Student: The target is large ribosomal subunit protein uL29, from the Patescibacteria group: MKTKQKKELFLKTKEELKALLKDARNDLFNLRQDLFQKKLKNLRAVFLKRKEIAQILTALREKELSYGQKGVLENEENI

The starting antibody Fv, numbered sequentially along each chain, is: VH: QITLKESGPTLVKPTQTLTLTCTFSGFSASNSGVEMSWIRQPPGKALEWLASINSSDSKYYNPSLKSRLTVTKDTSKNQVVLTMTNMDPVDTATYYCARTRGTSIDYWGQGTLVTVSS VL: DIQMTQSPSSLSTSVGDRVTITCRASQDVDDWLAWYQQKPGKAPKLLIYDDSSLQSGVASRFSGSGSGTDFTFTISSLQPEDVATYFCQQDWLFLETFGQGTKLEIK

Modelled complex:
């Protein structure tokens, strides 16, 4: 994800970040099915999507801590 | 104002392919966080999600029906199209076009009843 | 993959009564839970999103609470126009799934 896109991610609202997380998780599911079908080019796509998910989760954790929302299970990077 | 309307055949014979078009207005399917979905409801039964297509043109399918479904969109025409192959009488249902923003469906079309019979 | 189980399957009660409907997810769905109202022959209508957020234009007698796997939908004082089927929906893990619905009637 480019530097401008990373900065924009942290400006997004919690609700916008939830929508992005949903899309990214669904995309990862599709990419994993493509990988199961032995399409080697999808390995890079899987890695990049997991990185995107991790960045979204970091941004969500930041919103939760900033608003005093404490999760008992603060599981970052549990993709 | 936001509107969604389903169009297509209301009667289909077994084994035929169903094609439904959702024409919508009042928003762009390219907007961040917007997802278009197809959902059906057999008479007197629960809703069943069929397929979705997001703002980035990623497509998601109900695994039990995936081999029969194709979803596409044309953002310039404000249309989303569902194709479902090998129709069977058990597929008789009201088919809905829906918009998701964020994590929930905030707008539904009126639905179109599709009957599959000989 | 995620099962959504509603309870009760039907409910008959009086105008003015407090109505409670529950939804249980087979896996943790955080607060990504929505509640819909559907009247016969009509498309569903969104009432509650993100567990407890009231959709714009929805009456304040409707509310939601809970988290994780156990969720509750409440009508604080039942009105005649609230006769409908109510169902939950999760959108947290991979695939959209809906509860089987609770039919609400007036005695």
């Amino acid at each position: 994800m480019k530097t401008k896109q990373k900065k924009e991610l942290f400006l997004k609202t919690k609700e916008e970040l939830k929508a992005l997380l949903k899309d990214a998780r669904n995309d990862l599911f599709n990419l994993r099915q493509d990988l199961f079908q032995k399409k080697l080019k999808n390995l890079r796509a899987v890695f990049l999507k997991r990185k995107e998910i991790a960045q979204i989760l970091t941004a969500l954790r930041e919103k939760e801590l900033s608003y005093g929302q404490k999760g008992v299970l603060e599981n970052e990077e549990n993709i | 104002q936001i509107t969604l309307k389903e169009s297509g055949p209301t009667l289909v014979k077994p084994t035929q392919t169903l094609t439904l078009t959702c024409t919508f207005s009042g928003f762009s399917a390219s907007n961040s966080g917007v997802e278009m979905s197809w959902i059906r409801q057999p008479p007197g039964k629960a809703l069943e999600w069929l397929a979705s297509i997001n703002s980035s043109d990623s497509k998601y399918y109900n695994p039990s029906l995936k081999s029969r479904l194709t979803v596409t969109k044309d953002t310039s025409k404000n249309q989303v199209v569902l194709t479902m192959t090998n129709m069977d009488p058990v597929d008789t249902a009201t088919y809905y076009c829906a918009r998701t923003r964020g994590t929930s469906i905030d707008y539904w079309g009126q639905g179109t009843l599709v009957t599959v019979s000989s | 993959d995620i099962q959504m189980t509603q309870s009760p399957s039907s409910l008959s009660t009086s105008v003015g009564d407090r109505v409670t409907i529950t939804c249980r997810a087979s896996q943790d769905v955080d607060d990504w839970l929505a509640w819909y109202q559907q009247k016969p022959g009509k498309a569903p209508k969104l009432l509650i999103y993100d567990d407890s957020s009231l959709q714009s234009g929805v009456a304040s007698r409707f509310s939601g609470s809970g988290s994780g796997t156990d969720f509750t939908f409440t009508i604080s004082s039942l009105q005649p126009e609230d006769v409908a089927t109510y169902f939950c929906q999760q959108d947290w893990l991979f695939l959209e799934t809906f509860g089987q619905g609770t039919k609400l009637e007036i005695k």

Tutor: All the structures and binding effects we discuss are predicted, and none is measured.

Student: How does the first trial fare, with T to S at heavy positions 100 and 103?

Tutor: It is predicted to be neutral, so the starting design remains the template, our running best. Heavy position 100 only grazes target K22 either way. At heavy 103, losing threonine's methyl group loosens the packing against target K18, apparently at little cost.

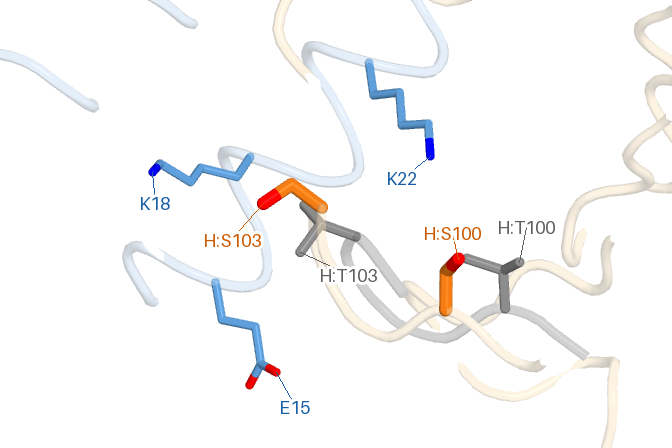
Heavy T to S at positions 100 and 103 near target E15, K18 and K22, with old side chains gray, new ones orange and target residues blue. Only one of the repeated predictions is pictured each time, with dashes for its possible hydrogen bonds; the description keeps to bonds found in a majority of the models.

Student: What about G to D at heavy position 33, with Y to A at heavy 60?

Tutor: That comes out behind in the prediction, and its placement is uncertain. Heavy Y60 lies against target N26, D27 and N30 and hydrogen-bonds to D27. Alanine lacks both ring and hydroxyl, a plausible cost, though the new aspartate may also contribute.

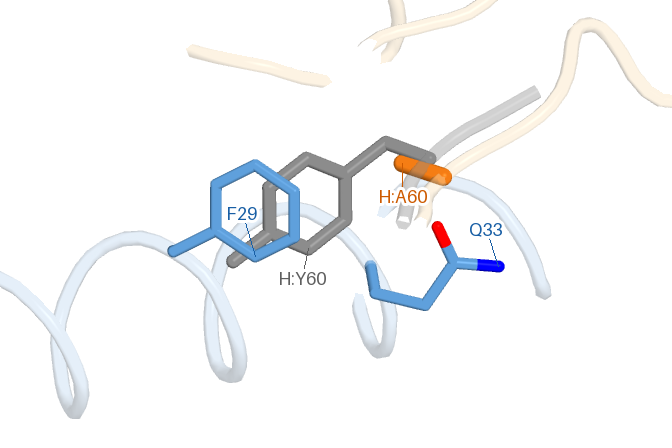
Heavy Y to A at position 60 near target F29 and Q33, with the old binder overlaid on the new pose.

Student: And F to L at light position 94?

Tutor: The prediction is essentially unchanged, so the template stays. Leucine keeps phenylalanine's contact with target F29 and adds packing and a backbone hydrogen bond to target N26. Either hydrophobic side chain seems adequate in this setting.

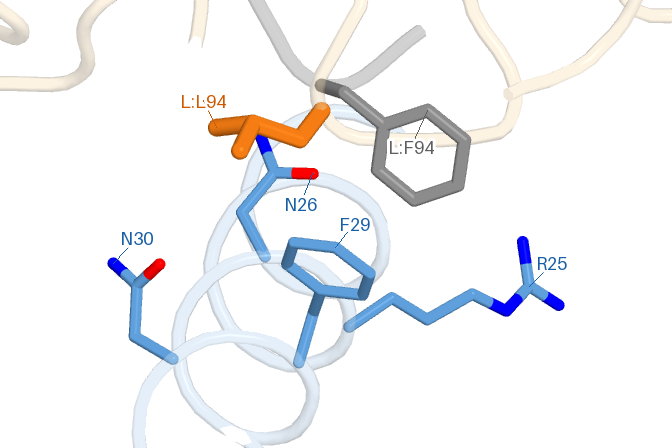
Light F to L at position 94, beside target R25, N26, F29 and N30.

Student: What happens with K to F at heavy position 59 and T to D at heavy 100?

Tutor: The pair is predicted to be deleterious. In the template, heavy K59 makes a backbone hydrogen bond to target N30, and heavy T100 brushes target K22. The variant has no reliable pose, so contacts cannot tell us which mutation matters.

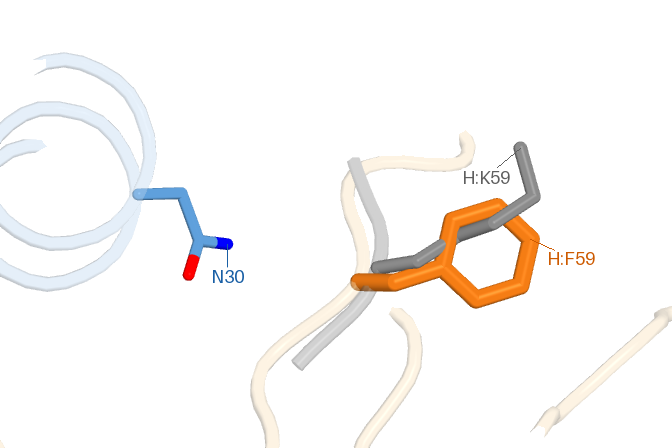
Heavy K to F at position 59, beside target N30.

Student: How about G to S at heavy position 102?

Tutor: It comes out far ahead in the prediction and becomes the template. Glycine in this CDR-H3 position hardly reaches target A19 and K22, whereas serine rests against target E15 and hydrogen-bonds to its backbone. The small hydroxyl group probably anchors the loop to the helix. The pose also shifts: heavy T103 gains a backbone hydrogen bond to target K22, and light L93 meets target R25 and N26. Salt bridges from heavy E35 to target K22 and from light D31 to target K18 are lost.

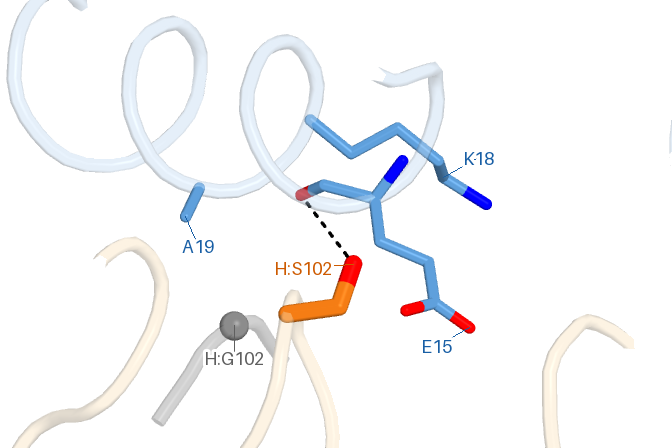
Heavy G to S at position 102, among target E15, K18 and A19.

Student: What of W to D at light position 32, with W to Y at light 92?

Tutor: That is far inferior by the score, with no dependable pose. Light W32 covers target K18 and L21, and light W92 lies against target R25. Broad rings suit leucine and the long hydrocarbon stems of lysine and arginine. Aspartate offers no such surface, although this trial cannot separate the two mutations.

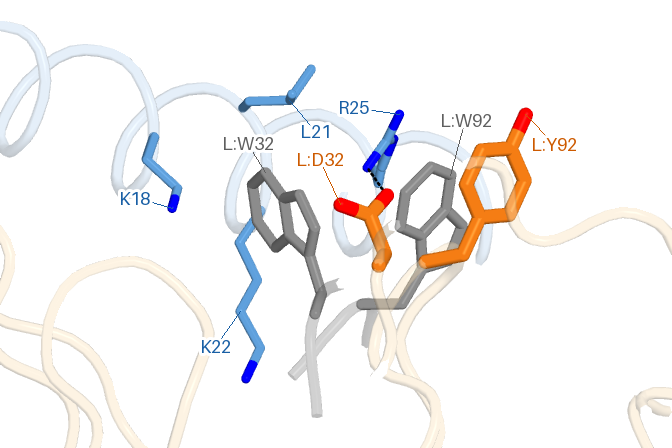
Light W to D at position 32 and W to Y at 92, with target K18, L21, K22 and R25.

Student: And R to Y at heavy position 101?

Tutor: It comes out level in the prediction and is not carried forward. Arginine's salt bridge with target E15 gives way to tyrosine packing on the same residue, while heavy E35 regains its bridge to target K22. These exchanges may roughly cancel.

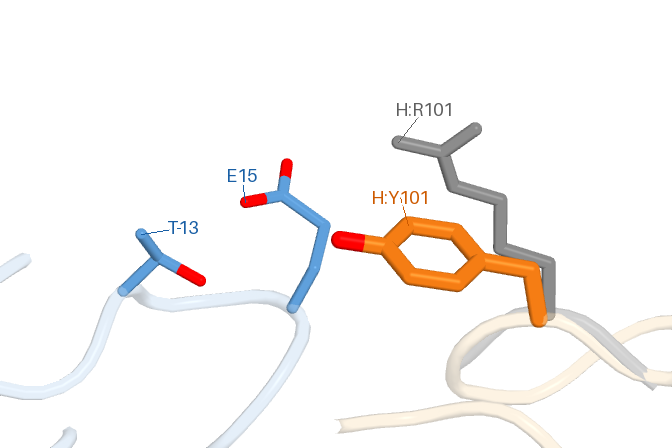
Heavy R to Y at position 101, near target T13 and E15.

Student: What does F to L at light position 94 do on the current template?

Tutor: Here it is predicted to be deleterious. Light F94 now sits against target K22 and N26. Leucine keeps N26 but trades K22 for target F29, the pose moves, and light L93 loses its packing. The ring seems to matter more in this pose, so a mutation that is neutral on one template need not be on another.

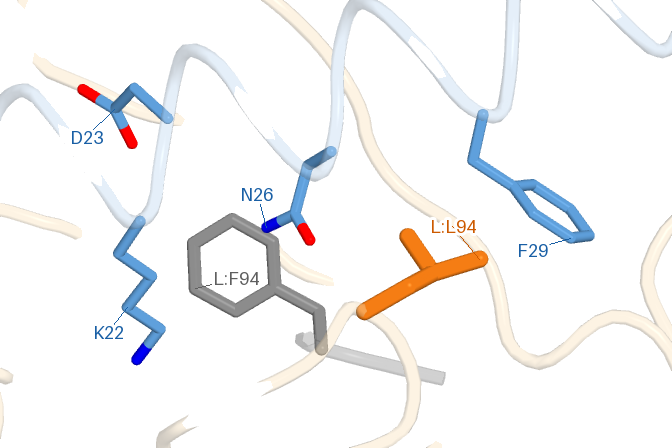
Light F to L at position 94, with target K22, D23, N26 and F29.

Student: Suppose S to T at heavy position 32 accompanies R to Y at heavy 101?

Tutor: The combination is predicted to be neutral, leaving the template unchanged. Threonine still touches target E16 but lacks serine's hydrogen bond to it, and tyrosine again replaces the salt bridge to target E15 with packing. Neither polar contact looks essential.

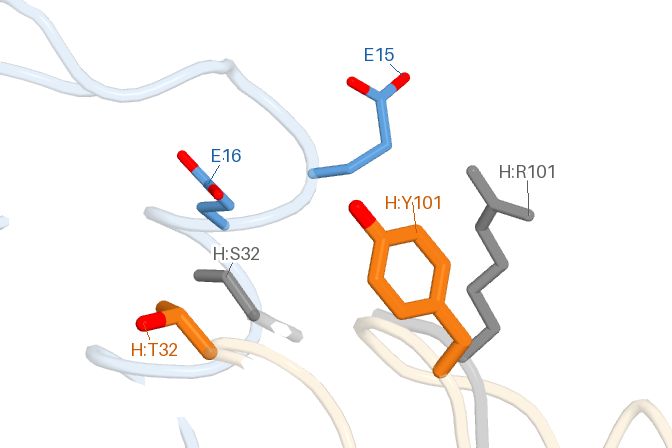
Heavy S to T at position 32 and R to Y at 101, beside target E15 and E16.

Student: And R to Y at heavy position 101 with W to S at light 32?

Tutor: This falls far behind in the prediction and cannot be placed with confidence. Since the heavy mutation alone is neutral, the likely cause is losing the light W32 ring from target K18 and L21. Serine is probably too small and polar to cover that patch.

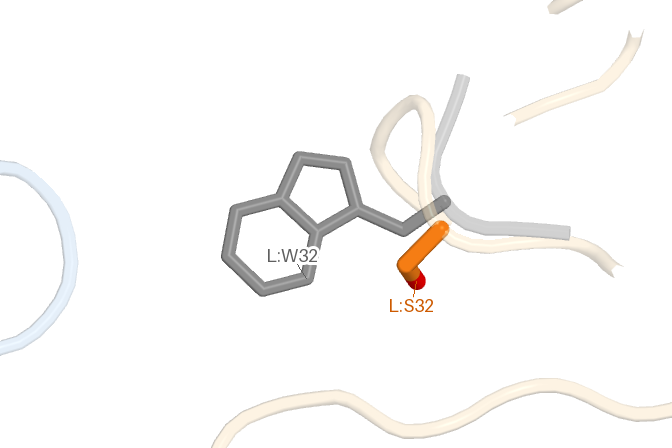
Light W to S at position 32, with the old binder overlaid on the new pose and no target residue near enough to draw.

Student: How does S to Y at heavy position 32 do?

Tutor: It is inferior by the score. Serine hydrogen-bonds to target E16, while tyrosine bonds to that residue's backbone and reaches target L20 too. Across the interface, light L93 loses target N26 and light F94 loses target K22. The extra bulk may disturb the fit, but other contacts are gained, so the cause is unclear.

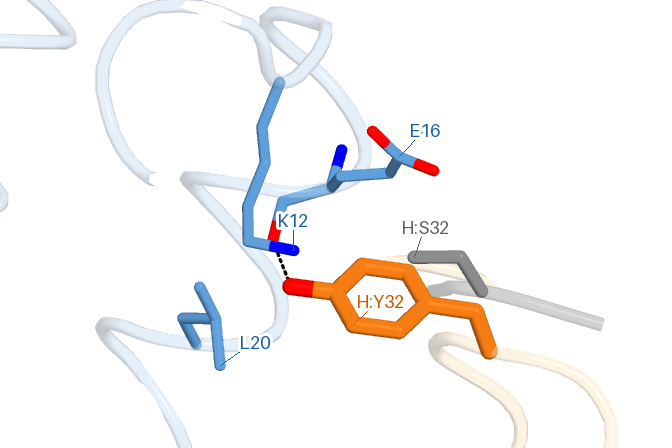
Heavy S to Y at position 32, near target K12, E16 and L20.

Student: What about S to L at heavy position 102, with D to A at light 91?

Tutor: The prediction puts it behind the template. Leucine touches target E15, E16 and A19 but cannot make serine's hydrogen bond, and alanine gives up the salt bridge to target K22. Either loss could account for the result.

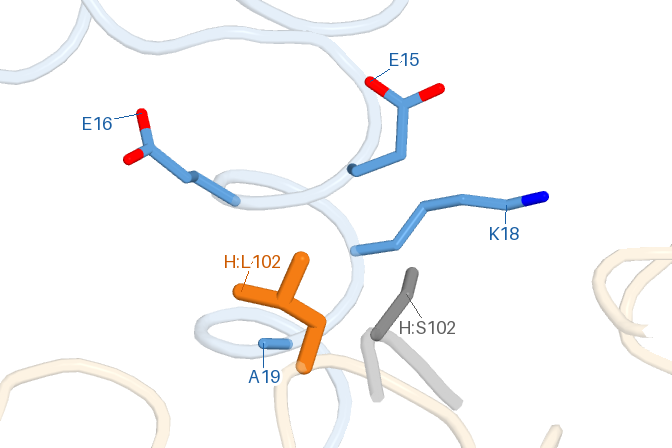
Heavy S to L at position 102, among target E15, E16, K18 and A19.

Student: And W to L at light position 92?

Tutor: That mutation is predicted to be deleterious. Both side chains contact target R25, but a flat indole presumably fits along arginine better than a smaller, branched leucine does. Contacts elsewhere also rearrange.

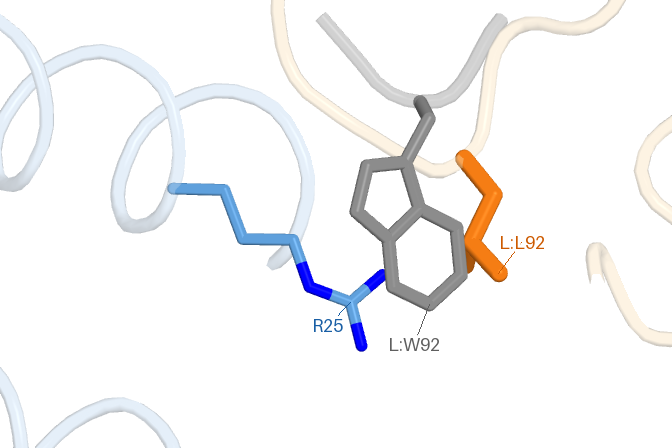
Light W to L at position 92, against target R25.

Student: What follows from S to N at both heavy positions 32 and 102?

Tutor: The variant is inferior by the score. The pose shifts, heavy N32 loses steady contact with target E16, and heavy N102 touches target E15 without bonding to its backbone. Asparagine is polar too, but may have unsuitable reach at one or both sites.

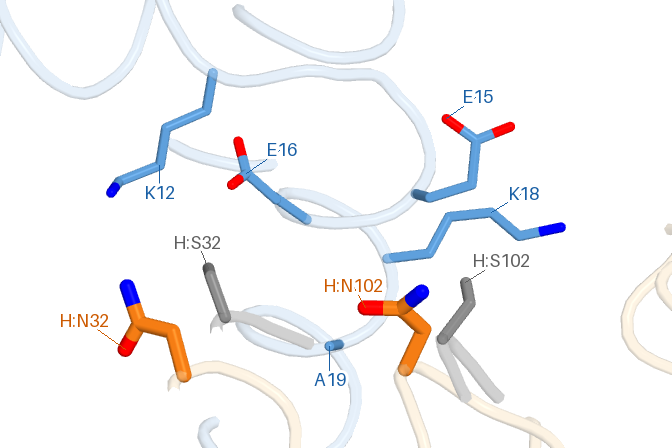
Heavy S to N at positions 32 and 102, with target K12, E15, E16, K18 and A19.

Student: How about G to L at heavy position 33, with L to Y at light 93?

Tutor: The pair is predicted to be beneficial, and both mutations enter the template. Where glycine only skims target A19, heavy L33 nestles against target E15 and E16, perhaps filling spare room. Light Y93 gives up leucine's packing on target R25 and N26 and finds no stable partner. In the shifted pose, salt bridges form from heavy E35 to target K22 and from light D30 to target R61. Neither mutation is tested alone, so the credit belongs to the pair.

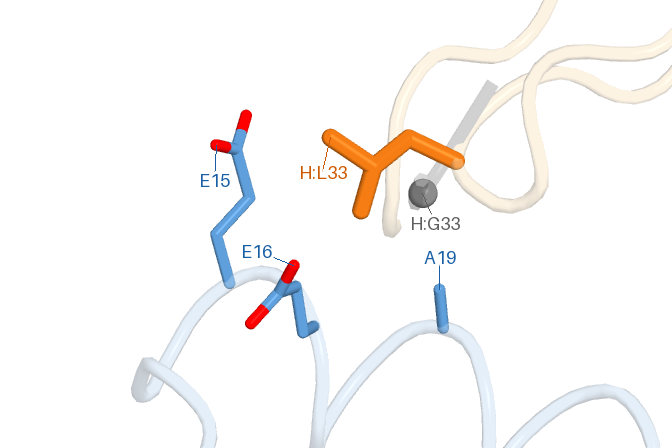
Heavy G to L at position 33, beside target E15, E16 and A19.

Student: And T to I at heavy position 100, with S to G at heavy 102?

Tutor: It comes out behind in the prediction and is set aside. Isoleucine packs more closely on target K22 than threonine does, but glycine loses the hydrogen bond to target E15, and heavy E35 loses its salt bridge. This fits a preference for heavy S102, though isoleucine may share the blame.

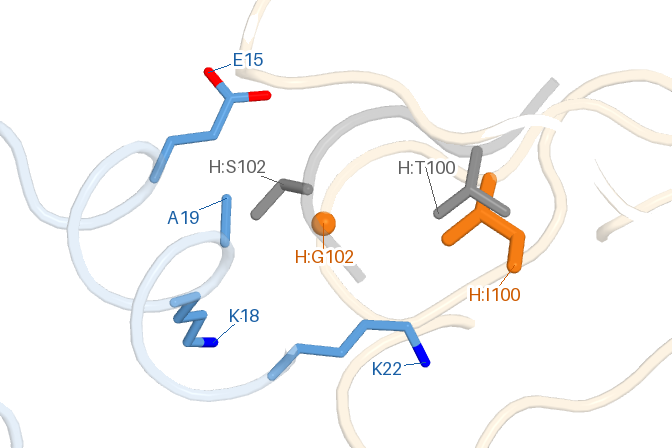
Heavy T to I at position 100 and S to G at 102, with target E15, K18, A19 and K22.

Student: Which design is best overall?

Tutor: The one with G to S at heavy position 102, G to L at heavy 33 and L to Y at light 93. It is far ahead of the start in the prediction, with a moderately confident interface. Its sequence is: VH: QITLKESGPTLVKPTQTLTLTCTFSGFSASNSLVEMSWIRQPPGKALEWLASINSSDSKYYNPSLKSRLTVTKDTSKNQVVLTMTNMDPVDTATYYCARTRSTSIDYWGQGTLVTVSS VL: DIQMTQSPSSLSTSVGDRVTITCRASQDVDDWLAWYQQKPGKAPKLLIYDDSSLQSGVASRFSGSGSGTDFTFTISSLQPEDVATYFCQQDWYFLETFGQGTKLEIK

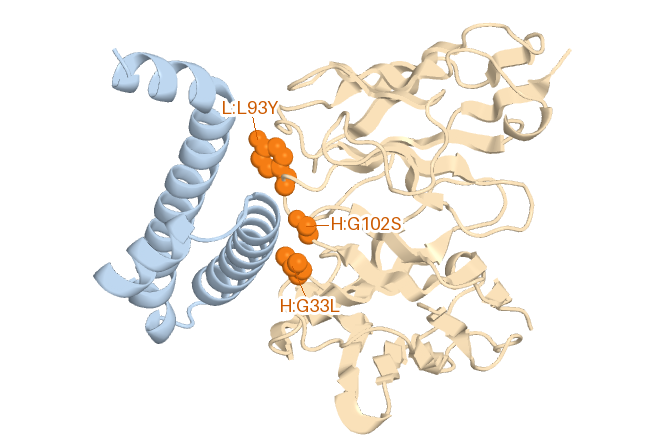
The final complex, with the target pale blue, the binder pale orange and side chains that differ from the start as orange spheres.

Student: So what does this target want from a binder?

Tutor: The predictions favor a small hydrogen-bond donor, serine, at heavy 102 for the backbone of target E15. They also favor broad aromatic surfaces: light W32 on target K18, L21 and K22, light W92 on target R25 and, depending on the pose, light F94 near target N26. Heavy L33 and light Y93 are favored as a pair.

In the final model, heavy E35, light D91 and light E96 offer acidic partners to target K22, light D31 and D50 do so for target K18, and heavy Y60 bonds to target D27, though no trial isolates these. Heavy 101 accepts arginine or tyrosine. The predictions argue against shrinking the light tryptophans or placing tyrosine at heavy 32, and every combination that removes heavy S102, heavy Y60 or light D91 falls behind.